The target is a C2 domain-containing protein from Lamiales.

Target sequence: MECRIFEITLISANDLEAFRRLCRTKVYATVSIGGAHEKRTPTDRHGEANPAWNYKMRFTLRESMVRHCNTMLVVKLFGRRRFGWDRYIGEVHTPLKELFDYAASSGGSAILGLPVMKGCVASQGGVRFSYRFGDKIVIDKLLLAESVGGWIQC

Starting minibinder sequence: EIVIRLLDYSNLSEEDRRVALEVGRAFLRWRRRQLRRDGRPFPPFPRARDAAPRPDQVLLFPLYLPERNLRVYVFIDSRGRYYVSARRA

Structure prediction before any mutation:
């Protein structure tokens, strides 16, 4: 089975929805790939509508998820509340294959900003991240099934 | 006020065509703000094999609308004109 490392650094977001309460809101982000294995940044306590995390996340992905299927990278943004559920701010959806193709001319890495979406409506805010794809690695399917459940993001 | 032309894909509903144009306009407004902030654009995507009908059209970004299962592609041509195409995923 062929796999790759995908590393993403959630750098920052900017110009998030500017309600008075959002100006005091502490913001974090989550990243998921293929609807599974959601990872979370620390909460930025100081940036308000312009949070910064510079937080690296690593995923080990099957090559088929990267090249041949509609695997989605999803970044969601949340504001912390004192009481009740965290406030959903918006999200970014991007096919992982498009990120792979975008980075190909730069040796497999890139920096990219994307508009934050809420439904079909793009906000004025955006998320900035860097990412890279590692080289293909070949692993034994039997060994994978028995020992390595946490490093394959399928 | 951004002028966008829809590349015709006859299998889309009127509503999906309208949404694709609105999302394309919204992306271009966001991109204009990003250019002001950063002083330069992010580089364009490599030409998508199934998205660009003409060689002078450059893909700015592929957008995905999960609620409609719709992919929206935004292009610019050599004359600076903007285009949107959309397909069901």
């Amino acid at each position: 089975m062929e796999c790759r490392i995908f590393e993403i650094t959630l750098i920052s977001a900017n110009d998030l929805e500017a309600f008075r309460r959002l100006c005091r809101t502490k913001v974090y982000a989550t990243v998921s790939i293929g609807g599974a294995h959601e990872k979370r940044t620390p909460t930025d306590r100081h940036g308000e509508a312009n949070p910064a995390w510079n937080y690296k996340m690593r995923f080990t992905l099957r090559e088929s998820m990267v090249r041949h299927c509609n695997t989605m990278l999803v970044v969601k943004l949340f504001g912390r509340r004192r009481f009740g559920w965290d406030r959903y701010i918006g999200e970014v959806h991007t096919p992982l294959k498009e990120l792979f193709d975008y980075a190909a001319s730069s040796g497999g890495s890139a920096i990219l900003g994307l508009p934050v979406m809420k439904g079909c409506v793009a906000s004025q805010g955006g998320v900035r991240f860097s990412y890279r794809f590692g080289d293909k690695i070949v692993i034994d399917k039997l060994l994978l099934a028995e020992s390595v459940g946490g490093w394959i993001q399928c | 006020e951004i002028v966008i032309r829809l590349l015709d894909y006859s299998n889309l509903s009127e509503e999906d065509r309208r949404v694709a144009l609105e999302v394309g306009r919204a992306f271009l407004r966001w991109r204009r703000r990003q250019l002001r902030r950063d002083g330069r654009p992010f580089p364009p995507f490599p030409r998508a094999r199934d998205a660009a009908p003409r060689p002078d059209q450059v893909l700015l970004f592929p957008l995905y609308l999960p609620e409609r299962n719709l992919r929206v592609y935004v292009f610019i041509d050599s004359r600076g004109r903007y285009y949107v195409s959309a397909r069901r995923a």

All structures and outcomes here were computed rather than measured, so the effects on binding are predictions, however plausible.

The first design, F61M, came out behind the starting binder in the prediction. In the binder's second strand, methionine lay against target Leu114 as phenylalanine had, and binder Phe45 gained a contact with target Leu112. These contacts did not explain the setback, and the start remained the running best.

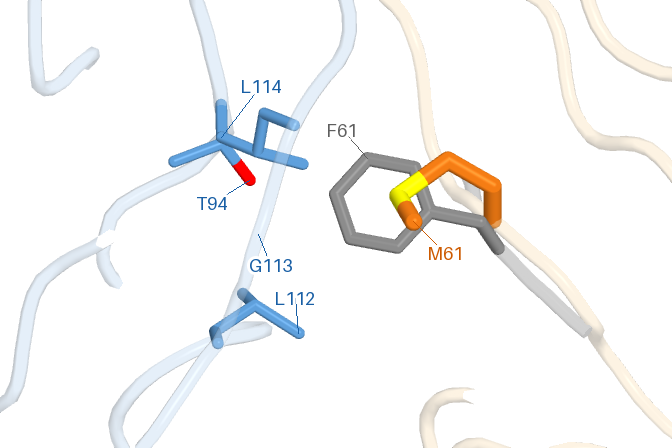
F61M near target Leu112 and Leu114, with the old side chain in gray, the new one in orange and target residues in blue. Each close-up shows one of several predicted models, with close polar atoms joined by dashes; the text counts only contacts that most of the models share.

A48P with L63M was superior by the score and became the running best. Loop position 48 had no lasting target contact with either residue. In the second strand, Met63 just reached target His93, which leucine had not, and binder Phe45 picked up target Leu112. A stiffer loop or methionine's longer reach may have contributed, but neither was tested alone.

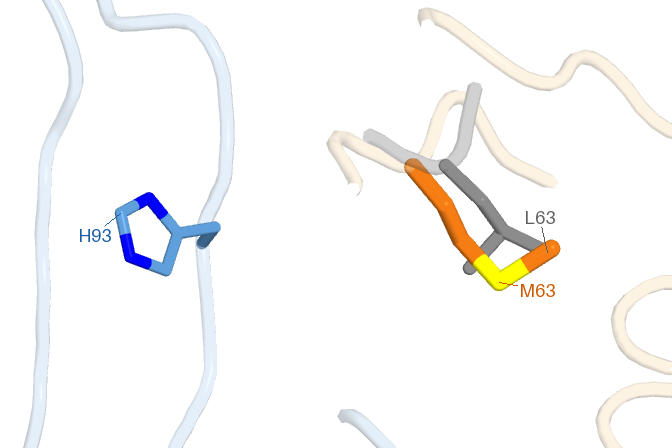
L63M beside target His93.

D38E and F45Y together were expected to hurt greatly and were discarded. Glu38, in the first helix, preserved aspartate's salt bridge to target Arg128. Loop residue Phe45 had nestled against target Glu98, Tyr102 and Leu112, whereas tyrosine only grazed the latter two, and binder Pro46 lost target Asp101. The added hydroxyl may have fitted poorly, though the changes were not separated.

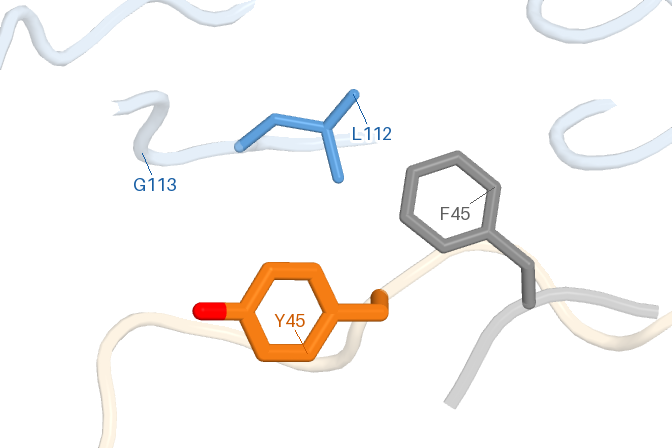
F45Y near target Leu112 and Gly113, with the old binder laid onto the new pose.

Pairing F42L with R71Y left the design far behind the running best in the prediction. Loop residue Phe42 had covered target Ile111, Leu112 and Gly113, while Arg71, in the third strand, had hydrogen-bonded to target Asn70 and the backbone of Cys69. The variant could not be placed reliably, so its contacts were unknown.

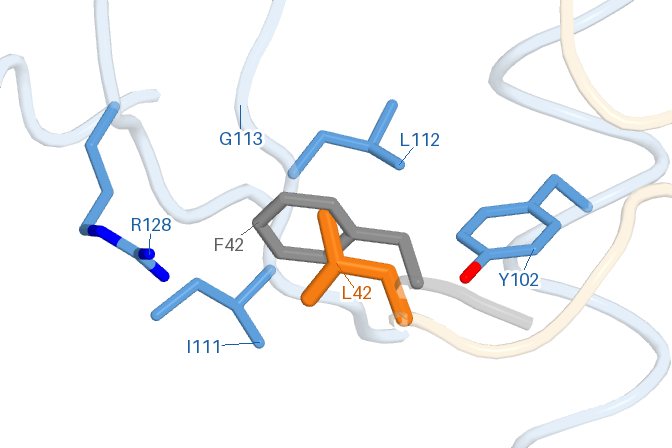
F42L near target Ile111, Leu112 and Gly113.

V23I with F42L was also far inferior by the score. Val23, in the first helix, had rested against target Cys120. Again the binder's position was uncertain, which cast suspicion on the shared change at 42.

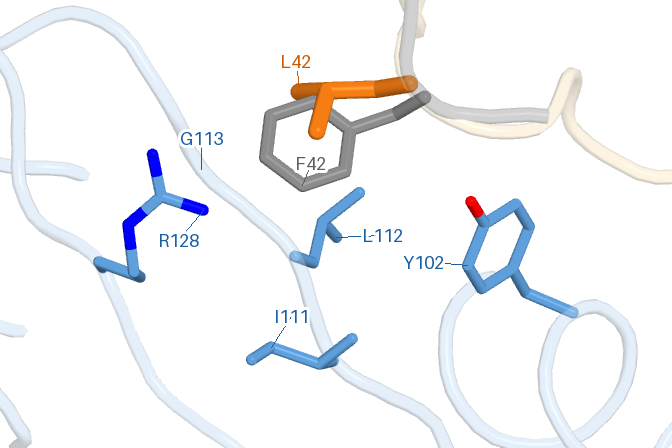
F42L near target Ile111, Leu112 and Gly113, with the variant laid onto the earlier design's pose.

F42L alone came out behind in the prediction and was dropped. The binder adopted a different pose, with Leu42 against target Ser147 and Val148. Phenylalanine's broad ring probably anchored the loop over target Ile111 to Gly113 in a way the smaller, branched leucine could not.

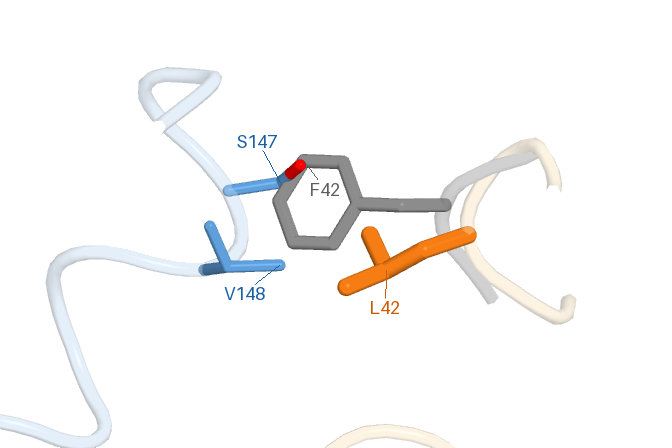
F42L beside target Ser147 and Val148, with the old binder laid onto the new pose.

F45G was expected to hurt severely. It removed the ring that had lain against target Glu98, Tyr102 and Leu112, and no dependable pose emerged. Glycine likely both emptied that site and loosened the binder's loop.

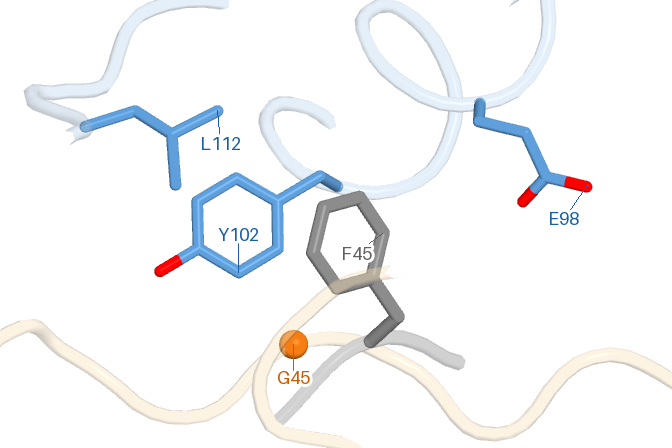
F45G near target Glu98, Tyr102 and Leu112.

F61M, now tried alongside Pro48 and Met63, came out ahead in the prediction and was carried forward. As before, both side chains touched target Leu114, so the contacts did not explain the reversal. Methionine's value apparently depended on the earlier changes, perhaps because its flexible chain fitted better beside Met63.

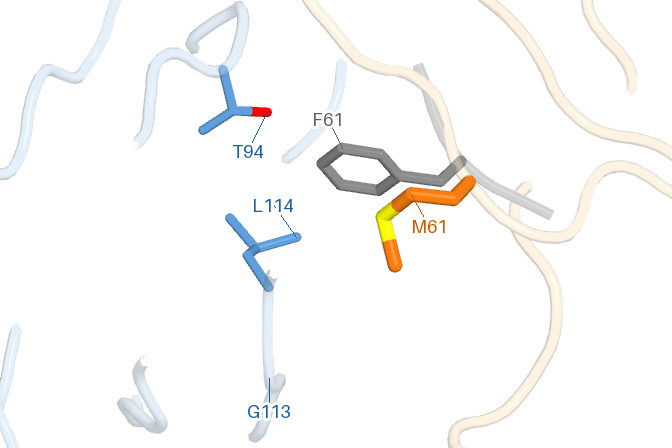
F61M near target Thr94, Gly113 and Leu114.

Combining R37Q with the reversion M61F gave a design far inferior by the score, with no trustworthy placement. Arg37, in the first helix, had formed a salt bridge with target Asp15 and a hydrogen bond with Asn14, though it also sat near the like charge of Arg128. Glutamine could not keep that salt bridge, but its effect could not be separated from giving up Met61 at target Leu114.

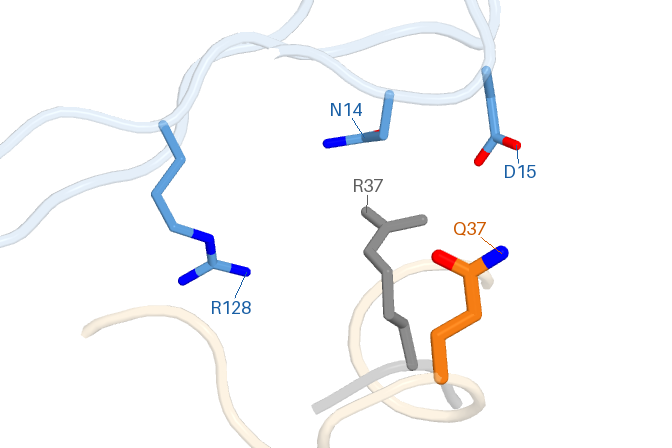
R37Q near target Asn14, Asp15 and Arg128, with the variant laid onto the earlier design's pose.

F27A with R37N came out about level in the prediction, and the running best stood. In the first helix, Ala27 still touched target Pro115, while Asn37 lost arginine's contacts. Binder Gln34 gained a hydrogen bond to target Asn14, and Arg33 one to the backbone of Gln124. These bonds and relief from repulsion by target Arg128 may have offset the losses, which included binder Phe42's contact with Ile111. Arg37 was evidently dispensable in this combination.

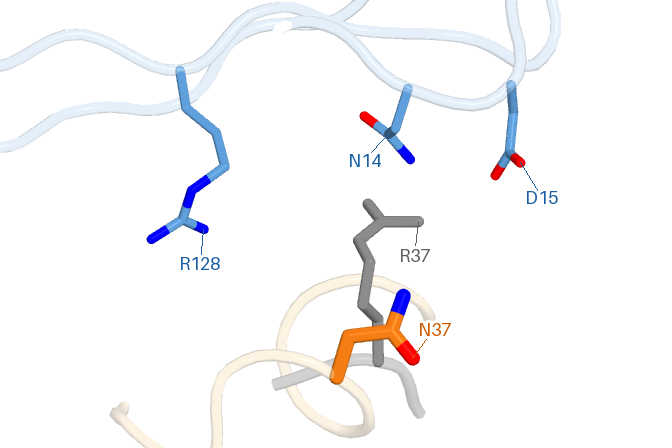
R37N near target Asn14, Asp15 and Arg128.

E67M and Y73P were expected to hurt badly as a pair, and the pose became uncertain. Loop residue Glu67 had touched target Gly119, and Tyr73 had brushed target Glu98. Proline lacks a backbone amide hydrogen and may have disrupted the binder's third strand, although neither change was isolated.

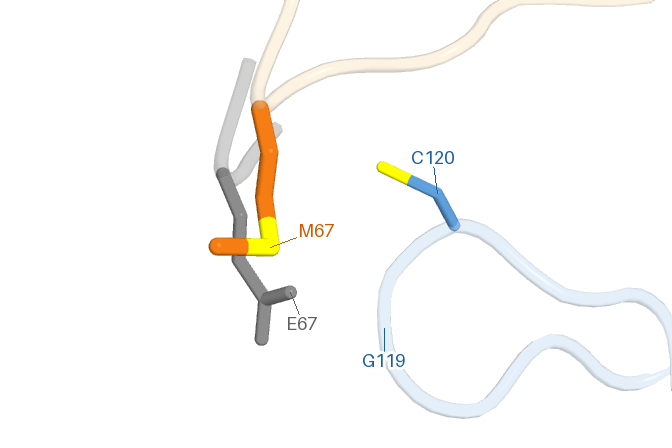
E67M near target Gly119 and Cys120.

N11E was expected to help and joined the running best. Neither residue at this loop position held a target contact, yet the pose shifted. Binder Trp30 left target Leu114 and Pro115 and gained Gly125, while Ala26 lost target Ala122. Binder Arg33 hydrogen-bonded to the backbone of target Gln124, and Phe42 reached target Arg128. The benefit seemed indirect, and the contacts did not show how glutamate produced it.

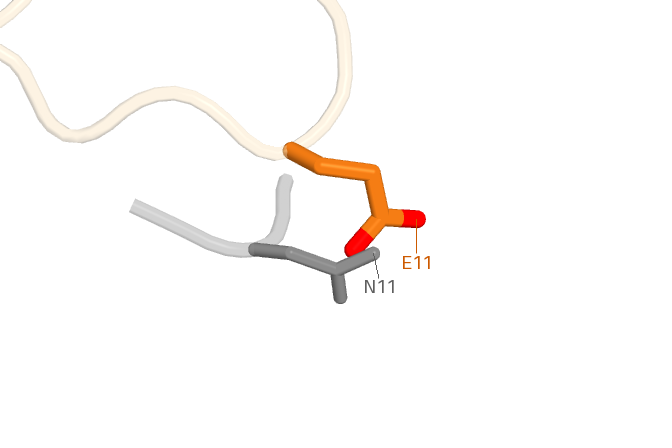
N11E, with no target residue close enough to be drawn.

By the score, I4V with L59S was far inferior to the new running best. Loop position 4 stayed clear of the target, and in the second strand serine lost Leu59's faint contacts with target Glu98 and Tyr102. So small a loss hardly explained the result. Shrinking two hydrophobic side chains may instead have weakened the binder's own core.

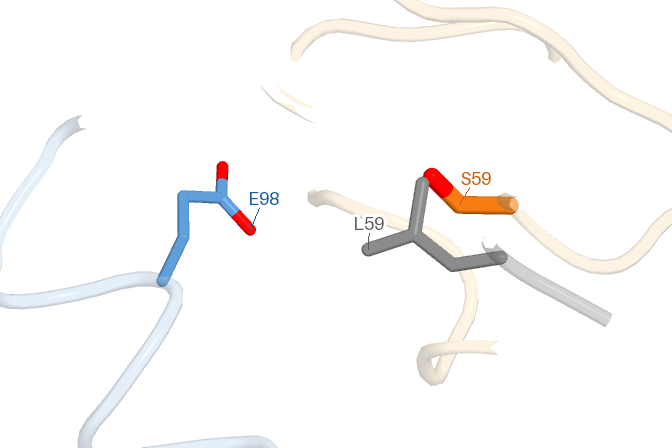
L59S near target Glu98.

A20V was expected to make little difference and was not kept. This first-helix position made no lasting target contact either way, but the pose moved. Binder Val19, Ala26 and Trp30 gained target Cys120, Ala122 and Leu114, respectively. In exchange, Trp30 lost target Gly125, Phe42 lost Arg128 and Arg33 lost its salt bridge to Asp15, an apparently even trade.

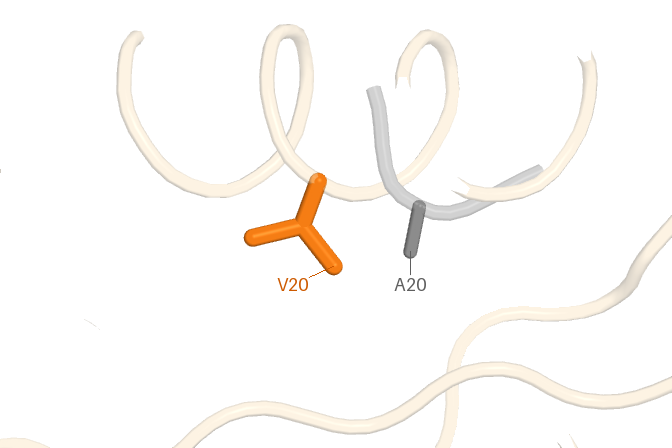
A20V, with no target residue close enough to be drawn.

P62S fell far behind in the prediction and yielded no reliable pose. Pro62, in the second strand, had fitted against target Glu98 and Leu112 while its backbone hydrogen-bonded to Thr94. Serine could in principle make the same bond, so the ring's nonpolar surface and rigidity were probably what mattered.

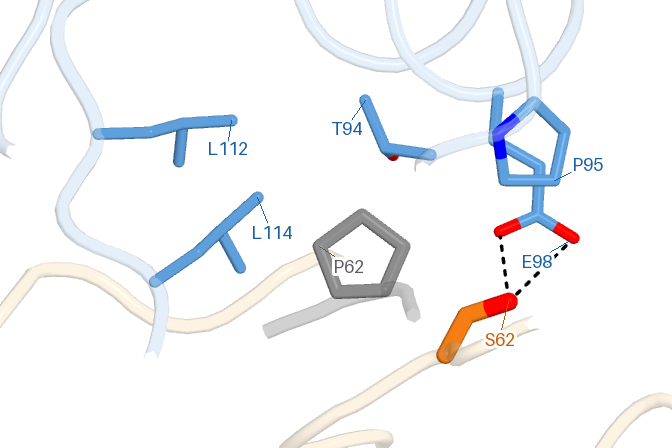
P62S near target Thr94, Glu98 and Leu112.

W30F was inferior by the score and was set aside. From the first helix, tryptophan had spanned target Gly113 and Gly125 through Arg128. Phenylalanine kept the glycines but traded Val127 and Arg128 for Leu114 and Pro115. Binder Met61, Pro62 and Met63 also lost target Pro115, Leu112 and Leu114, respectively. Glycines leave backbone exposed, and the larger indole ring probably covered this surface better.

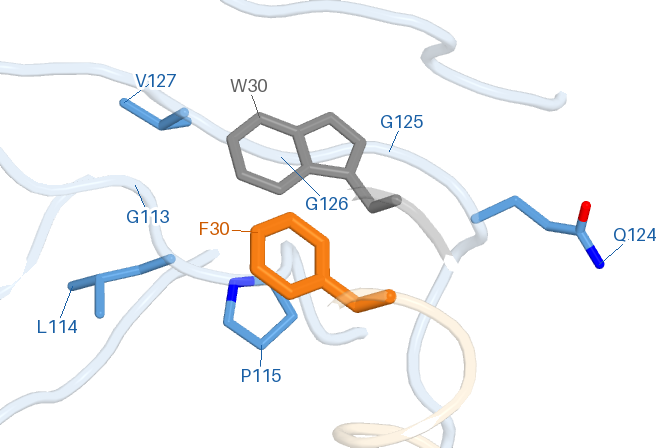
W30F near target Gly113, Leu114, Pro115 and Gly125 to Val127.

V19I and V23I together came out far behind in the prediction. Both enlarged first-helix residues pressed on target Cys120, which Val19 had only skimmed, and Ile23 retained valine's contact with Met117. However, binder Glu67 lost target Cys120, Pro62 lost Leu112, and Tyr73 lost its hydrogen bond to Glu98. Extra bulk on the helix may have displaced the sheet and its loop.

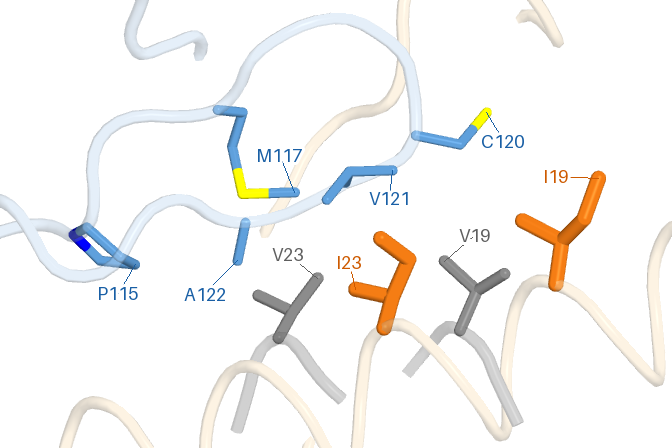
V19I and V23I near target Met117 and Cys120.

R71T was expected to hurt greatly and was not adopted. Arginine had hydrogen-bonded to target Asn70 and the backbone of Cys69, whereas threonine merely grazed Met72 and Pro95. Binder Arg33 also lost its bonds to target Asp15 and Gln124. Threonine was probably too short to secure this edge of the interface.

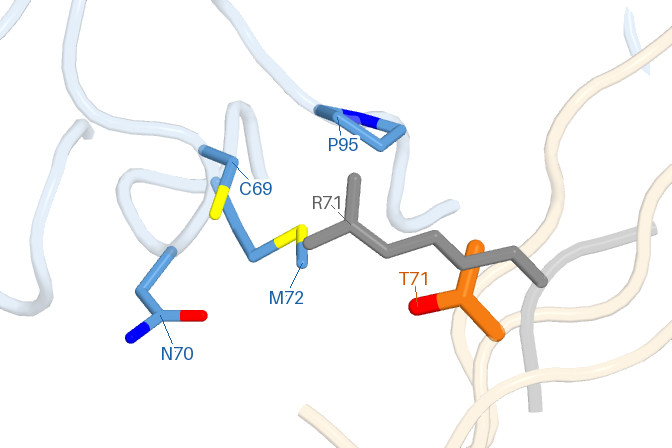
R71T near target Cys69, Asn70, Met72 and Pro95.

The overall best design carried N11E, A48P, F61M and L63M. It came out far ahead of the start in the prediction, with a confidently modelled interface.

Final sequence: EIVIRLLDYSELSEEDRRVALEVGRAFLRWRRRQLRRDGRPFPPFPRPRDAAPRPDQVLLMPMYLPERNLRVYVFIDSRGRYYVSARRA

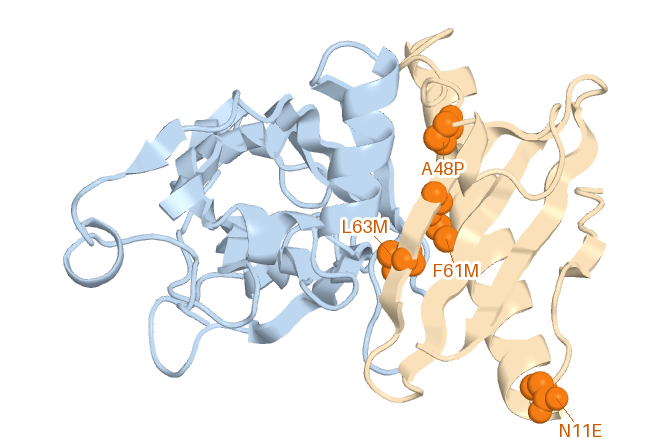
The whole final complex, with the target in pale blue, the binder in pale orange and the side chains that differ from the start as orange spheres.

The predictions favored large rings at three binder positions: tryptophan at 30 over target Gly113 and Gly125 to Arg128, and phenylalanine at 42, by target Ile111, and at 45, although Phe45's earlier contacts did not persist in the final model. In the second strand they favored proline at 62 against target Glu98 and Leu112, and methionines at 61 and 63 around target Leu114, Pro115 and Met117. Met61 was preferred only once Pro48 and Met63 were present. Binder Tyr64, never varied, paired backbone to backbone with target His93.

At the polar edges, the predictions favored a long hydrogen-bond donor, arginine, at binder position 71 for target Cys69 and Asn70. Binder Arg33, Gln34 and Arg37 surrounded target Asp15, though Arg37 could be replaced in one combination, and Glu11 was favored without touching the target. The predictions argued against smaller side chains at binder positions 30, 42, 45, 62 and 71. On the weaker evidence of paired changes, they also disfavored tyrosine at 45, extra bulk at 19 and 23, serine at 59 and proline at 73.